Side chain replacements in an antibody Fv against AcuB

The target is the acetoin utilization protein AcuB from Pseudomonadota: MMTVETIMSKSLVIVDVYDSLRKVKRIFDSSGFHHLLVVESGRLFGVISDRDLLKALSPTVGTVSETASDETTLNKRAHLIMTRNPVTLGPGARIYDAIEIFNSHDISCIPVVDDEHKPVGIISWRDILKSL

The starting Fv, with VH and VL each numbered sequentially, is: VH: QVQLVQSGAEVKKPGASVKVSCKAFGYNFKYYGIHWVRQAPGQGLEWVGWINPYSGKTNYAQKFQGRVTMTRDTSISTAYMELSRLRSDDTAVYYCARNQPESFSLDIWGQGTMVTVSS VL: DIQMTQSPSSVSASVGDRVTIACRASESVDNDLNWYQQRPGKAPQLLIYAASNLESGVPSRFSGSGSGTDFTLTINSLQPEDFATYYCQQTANIPFTFGGGTKLEIK

The predicted pose of the binder on its target:
Amino acid sequence: MMTVETIMSKSLVIVDVYDSLRKVKRIFDSSGFHHLLVVESGRLFGVISDRDLLKALSPTVGTVSETASDETTLNKRAHLIMTRNPVTLGPGARIYDAIEIFNSHDISCIPVVDDEHKPVGIISWRDILKSL
Amino acid sequence: QVQLVQSGAEVKKPGASVKVSCKAFGYNFKYYGIHWVRQAPGQGLEWVGWINPYSGKTNYAQKFQGRVTMTRDTSISTAYMELSRLRSDDTAVYYCARNQPESFSLDIWGQGTMVTVSS
Amino acid sequence: DIQMTQSPSSVSASVGDRVTIACRASESVDNDLNWYQQRPGKAPQLLIYAASNLESGVPSRFSGSGSGTDFTLTINSLQPEDFATYYCQQTANIPFTFGGGTKLEIK
Repeated sequence: MMTVETIMSKSLVIVDVYDSLRKVKRIFDSSGFHHLLVVESGRLFGVISDRDLLKALSPTVGTVSETASDETTLNKRAHLIMTRNPVTLGPGARIYDAIEIFNSHDISCIPVVDDEHKPVGIISWRDILKSL
Repeated sequence: QVQLVQSGAEVKKPGASVKVSCKAFGYNFKYYGIHWVRQAPGQGLEWVGWINPYSGKTNYAQKFQGRVTMTRDTSISTAYMELSRLRSDDTAVYYCARNQPESFSLDIWGQGTMVTVSS
Repeated sequence: DIQMTQSPSSVSASVGDRVTIACRASESVDNDLNWYQQRPGKAPQLLIYAASNLESGVPSRFSGSGSGTDFTLTINSLQPEDFATYYCQQTANIPFTFGGGTKLEIK
């Protein structure tokens, strides 16, 4: 039987709930990841997508026109923009369980968490399709 | 195993250009930024710039702005750094290094490419 | 640019000694500070990331501490392979500047 653990991506990008949007922006600017996981004391609290960040920033952030208001926005904490209480799976869950969640929710990824609610992976439609 | 393998040593004259390659093995090249760092003989490390291999976005140290171009070819998992209008103080070993997004640390380094600029 | 100042520029020590290397940033970098070891003729290797976290495979005799502007790398019970040059690097703001290095030599 193929489980979520066997197909999930273990390449995670994790930030703390109190990390700044400046750090989140640098992560997205410097990598090909489109989602990052937000934790507190190792426990999953939310997800931030690159689109979530774009919605939170003004067009002037990171340009010569950057203002004092832009600086305040970049100093905001990750938990203020994250998607809270994301739908998750355990590593032993069936691939079918992931498919059912994707079909019933308008989401692009499912974090995989252990019994202590700590992130151990992330799964996308792309991961499922690659397993076929 | 994860590694970065760089092109061989180059000898150039002042005013020329050099292009150094950095091929990635053992990981998904598009996920991790590539930094370029140089070291003149007997000197310390100097950050040159960085490229996001997914988007192609670059950031250069001001000192190199206008003379350096960083590119990549994702189909062969290879990053490039080109430095133009070379002068004798560009003589250095040029390293590529992989960025860890969470820590912004350089966790994997290439072996270095010696570029010598002499008349 | 954030300037990184390392001290001392060189230190002589014996196998078994404890060595402390300092790194000071010209403005706060929070904990965005990495340490690298470079043995003669080799590429640098990551030792410490985010000020105090030991990179996988690095011996526990290495440790990092500090935050803000003042950081310390400590090497307990020096081994022959530890004689190298050590660099700090800030990653708070571009350009991601390195310290000038500290050369650790055998006494």

All structures and effects on binding described here come from computer prediction, and none has been measured at the bench.

What happens with N to H at position 52 of VH? This replacement is predicted to diminish binding sharply. The asparagine, in CDR-H2, hydrogen bonds to the backbone of target D29 and S31 and rests against target S30 and S31. With histidine, the Fv cannot be placed reliably on the target, possibly because a ring cannot reproduce the bonding geometry of the small amide. The starting design remains the current lead.

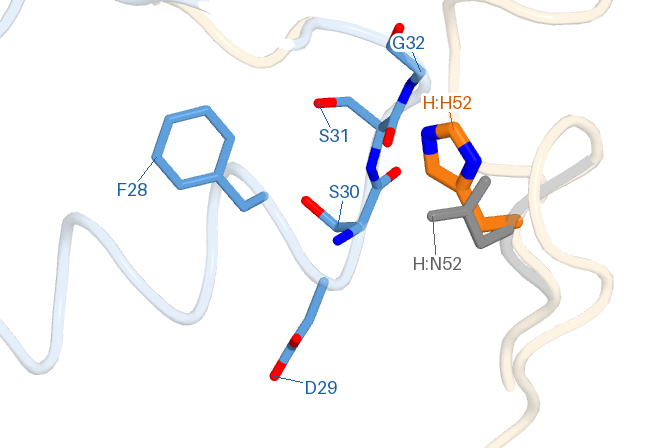
N to H at position 52 of VH, overlaid on the earlier pose, with the old side chain gray, the new one orange and target F28, D29, S30, S31 and G32 blue. Throughout, dashed lines are the polar contacts of just the one model drawn; only those that persist from model to model count as bonds in the text.

How does G to A at position 33 of VH fare? It is predicted to boost binding and becomes the current lead. This CDR-H1 residue keeps its backbone hydrogen bond to target S30, and the added methyl group now presses against that serine, plausibly filling a small gap. Nearby, VH Y31 and Y32 gain contacts with target G32 and F33, respectively, although VH N52 loses its packing against target S30 and VH K57 its salt bridge to target D29.

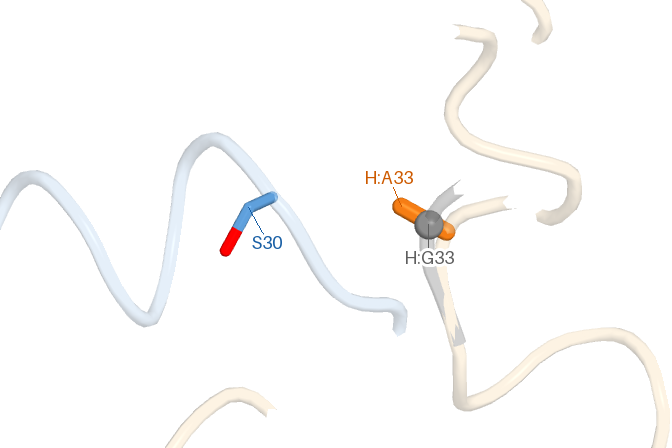
G to A at position 33 of VH, beside target S30.

What about F to W at position 104 of VH? The model predicts diminished binding, so phenylalanine stays. Either ring at this CDR-H3 position lies against target R26 and S30, and with tryptophan VH P101 also meets target I27. These contacts do not explain the decline, though the larger ring may fit less comfortably.

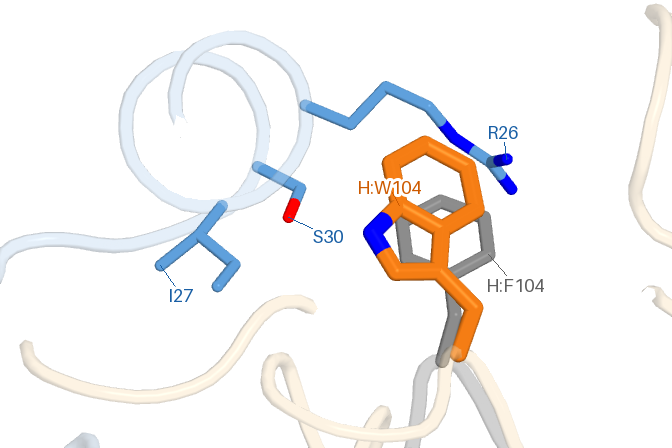
F to W at position 104 of VH, with target R26, I27 and S30.

What does D to Y at position 32 of VL do? Predicted binding is essentially unchanged, and the current lead keeps its aspartate. In CDR-L1, a salt bridge with target R26 gives way to tyrosine packing against the same arginine. One interaction may roughly compensate for the other.

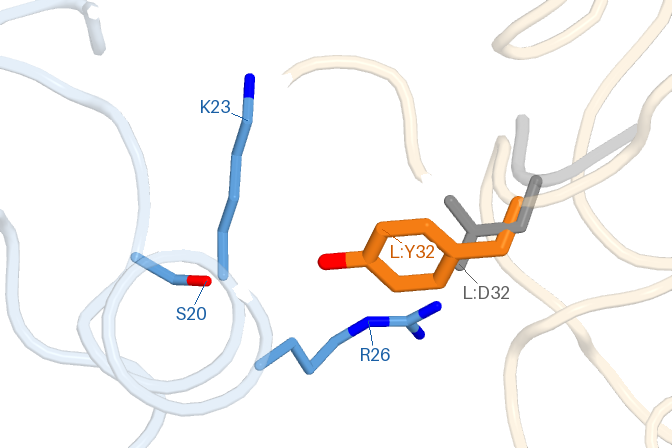
D to Y at position 32 of VL, with target S20, K23 and R26.

How does E to I at position 102 of VH turn out? It is predicted to diminish binding greatly and is dropped. The CDR-H3 glutamate lies along target strand residues V13 and I14 and hydrogen bonds to the I14 backbone. The isoleucine variant yields no dependable bound structure. Although these neighbors are hydrophobic, the site probably needs the polar bond, which an isoleucine side chain cannot make.

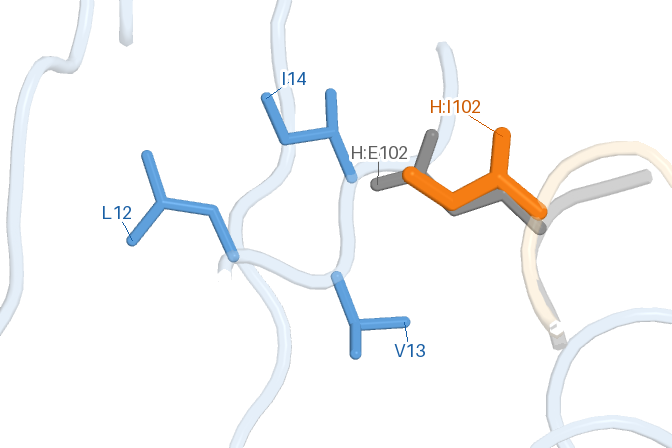
E to I at position 102 of VH, with target L12, V13 and I14.

What follows from W to R at position 50 of VH? Binding is predicted to diminish steeply, so the current lead stands. Tryptophan in CDR-H2 sits against target S30, whereas arginine leaves the binding arrangement uncertain. A flexible, charged side chain is likely a poor substitute for that broad, flat surface.

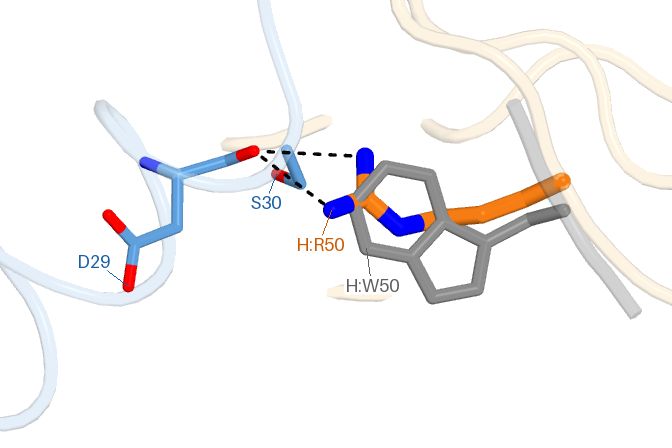
W to R at position 50 of VH, with target D29 and S30.

And T to W at position 91 of VL? This trial also predicts greatly diminished binding, and threonine is retained. The CDR-L3 residue hydrogen bonds to target R26 through its backbone. Tryptophan could in principle do the same, but the model finds no convincing complex, suggesting that its bulk disturbs the loop or crowds the arginine.

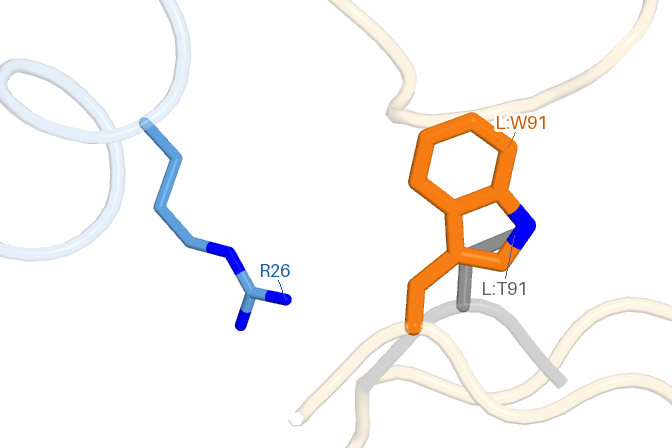
T to W at position 91 of VL, beside target R26.

What comes of I to Y at position 94 of VL? The replacement is predicted to boost binding and joins VH A33 in the current lead. Isoleucine in CDR-L3 has no consistent contact with the target, while tyrosine reaches target R26. Aromatic rings often pair well with arginine, which may account for the gain. Elsewhere, VH N52 regains its packing with target S30, and VH K57 settles against target D29, close to the like charge of target K25. The salt bridge from VL D32 to target R26 disappears, as does the packing of VH Y31 against target G32 and VH P101 against target S31.

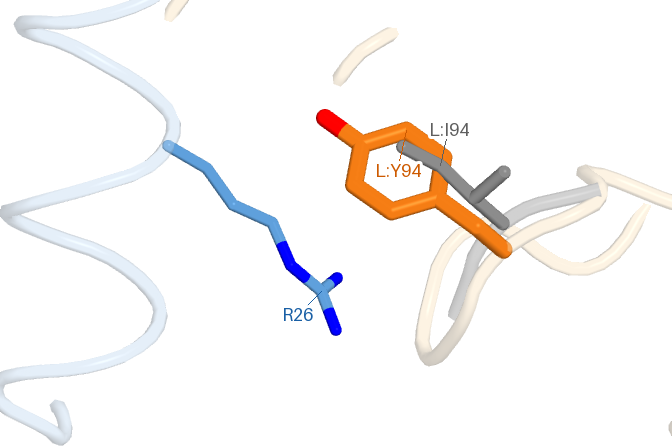
I to Y at position 94 of VL, beside target R26, with the earlier binder overlaid on the new pose.

What is the effect of Y to F at position 94 of VL? It is predicted to diminish binding, so tyrosine stays. Phenylalanine makes no lasting target contact, and VH W50 and K57 lose their packing against target D29, although the VL D32 salt bridge returns. Since only a hydroxyl is removed, that group may help hold the ring beside target R26.

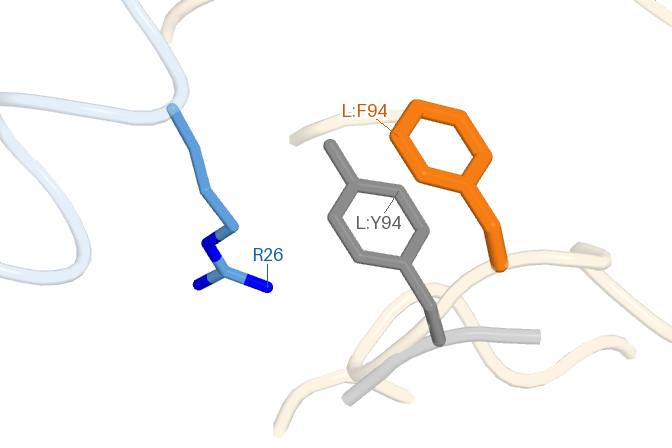
Y to F at position 94 of VL, with target R26.

How does the Fv respond to P to G at position 101 of VH? Predicted binding diminishes sharply, and proline is kept. In CDR-H3 it nestles against hydrophobic target V13, I27 and F33, whereas glycine only grazes I27. Neighboring VH E102 loses its hydrogen bonds to target I14 and K23. New polar contacts, from VH Y32 to target S11 and VL D32 to target K23, apparently cannot compensate. Proline probably both fills the patch and stiffens the loop.

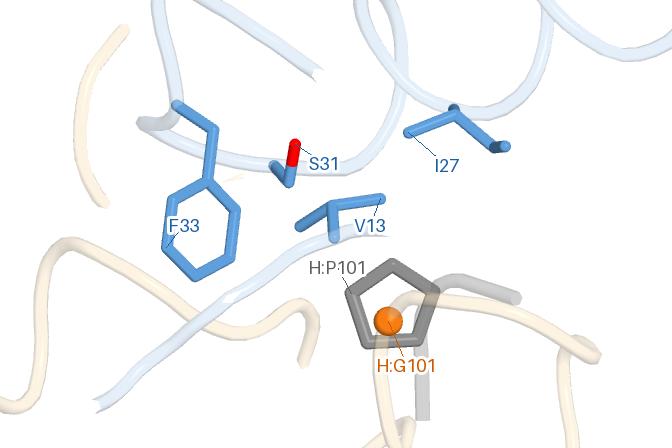
P to G at position 101 of VH, with target V13, I27, S31 and F33.

What about Y to R at position 94 of VL? This is predicted to diminish binding and is set aside. Like phenylalanine, arginine holds no stable target contact, and again the VL D32 salt bridge returns while VH K57 stops packing against target D29. Repulsion from target R26 may contribute, but losing the tyrosine contact would explain both replacements.

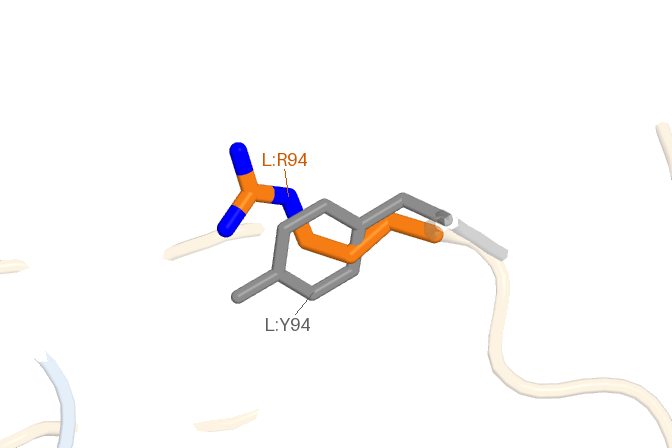
Y to R at position 94 of VL, with the earlier binder overlaid on the new pose and no target residue near enough to draw.

What happens with E to W at position 102 of VH? Binding is expected to diminish greatly, leaving the current lead as it is. Tryptophan still touches target I14, but gives up the contact with target V13 and the hydrogen bonds to target I14 and K23. Together with the isoleucine trial, this suggests that hydrophobic bulk cannot replace glutamate's bond to the strand.

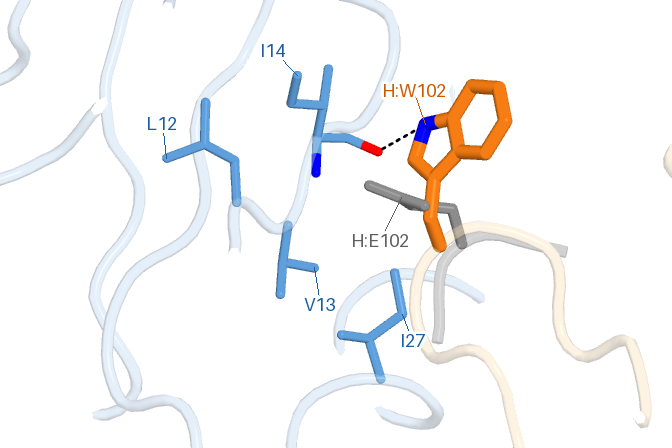
E to W at position 102 of VH, with target L12, V13, I14 and I27.

How does N to T at position 99 of VH compare? Predicted binding stays about level, and the replacement is not carried forward. The CDR-H3 asparagine only brushes target S30 and threonine has no persistent contact, so there seems to be little at stake.

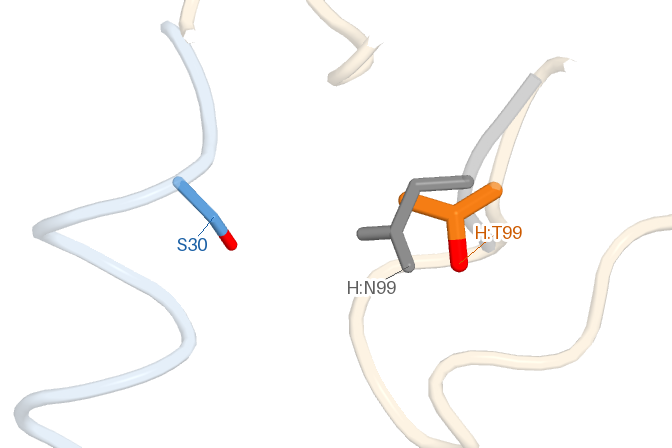
N to T at position 99 of VH, with target S30.

With VL Y94 now present, what does F to W at position 104 of VH do? It is again predicted to diminish binding, and phenylalanine remains. Both rings contact target R26 and S30, but with tryptophan, backbone hydrogen bonds from VH E102 to target K23 and VL A92 to target R26 are lost. VH P101 also trades target V13 for S31. The larger ring may be nudging its neighbors out of place.

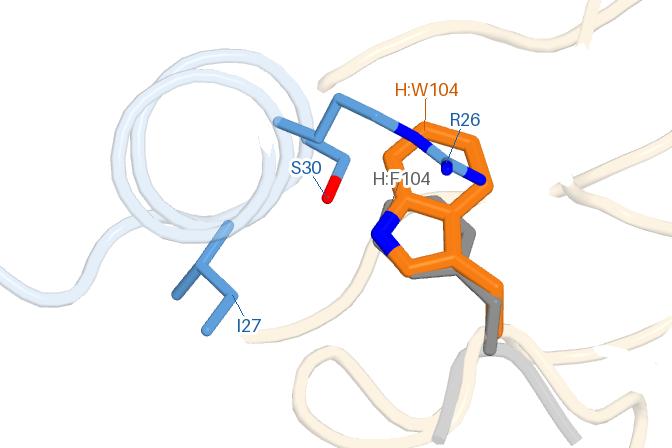
F to W at position 104 of VH in the Fv carrying VL Y94, with target R26, I27 and S30.

What comes of Y to L at position 31 of VH? Leucine is predicted to boost binding and enters the current lead. This CDR-H1 position keeps its backbone hydrogen bond with target G32 and its contact with target F33, while exchanging packing against target S11 for packing against target G32. The smaller hydrophobic side chain may sit more snugly on this loop.

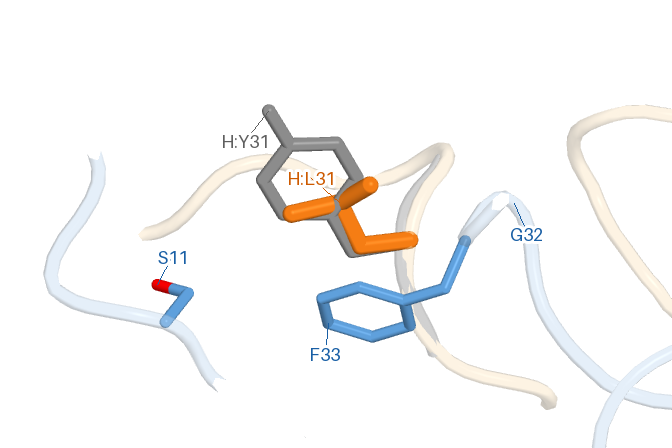
Y to L at position 31 of VH, with target S11, G32 and F33.

The best design overall carries VH L31, VH A33 and VL Y94. It has a confidently modelled interface and is predicted to bind far better than the start. Its sequence is: VH: QVQLVQSGAEVKKPGASVKVSCKAFGYNFKLYAIHWVRQAPGQGLEWVGWINPYSGKTNYAQKFQGRVTMTRDTSISTAYMELSRLRSDDTAVYYCARNQPESFSLDIWGQGTMVTVSS VL: DIQMTQSPSSVSASVGDRVTIACRASESVDNDLNWYQQRPGKAPQLLIYAASNLESGVPSRFSGSGSGTDFTLTINSLQPEDFATYYCQQTANYPFTFGGGTKLEIK

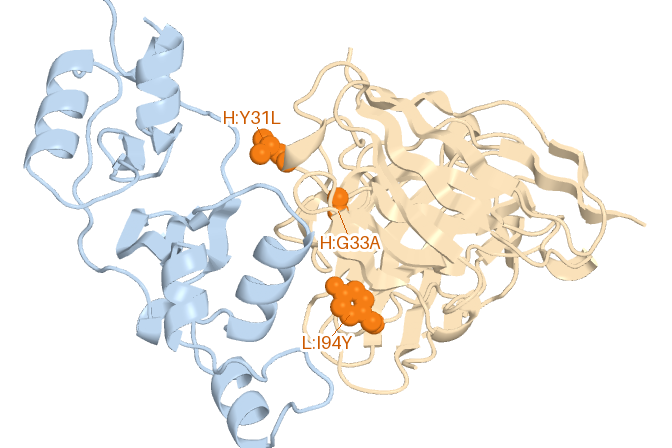
The whole final complex, with AcuB pale blue, the Fv pale orange and the side chains of VH L31, VH A33 and VL Y94 as orange spheres.

Against AcuB, the predictions favor backbone hydrogen bonds surrounded by closely fitted side chains. Along target D29 to F33, that means leucine at VH 31, alanine at VH 33, the broad tryptophan ring at VH 50 and the small asparagine amide at VH 52. In CDR-H3, they favor proline at VH 101 on the target's hydrophobic patch, glutamate at VH 102 bonding to the target I14 backbone, and phenylalanine at VH 104 against target R26 and S30.

Target R26 also engages the backbone of VL T91 and A92 and the ring of VL F96. Tyrosine is the preferred residue among those tried at VL 94, although its own contact with that arginine is not evident in the final model. VL 32 and VH 99 each tolerate the one replacement tried. The predictions argue against tryptophan at VH 104 or VL 91, arginine at VH 50 or VL 94, glycine at VH 101, and giving up the side chains at VH 52 and 102 that bond to the target's backbone.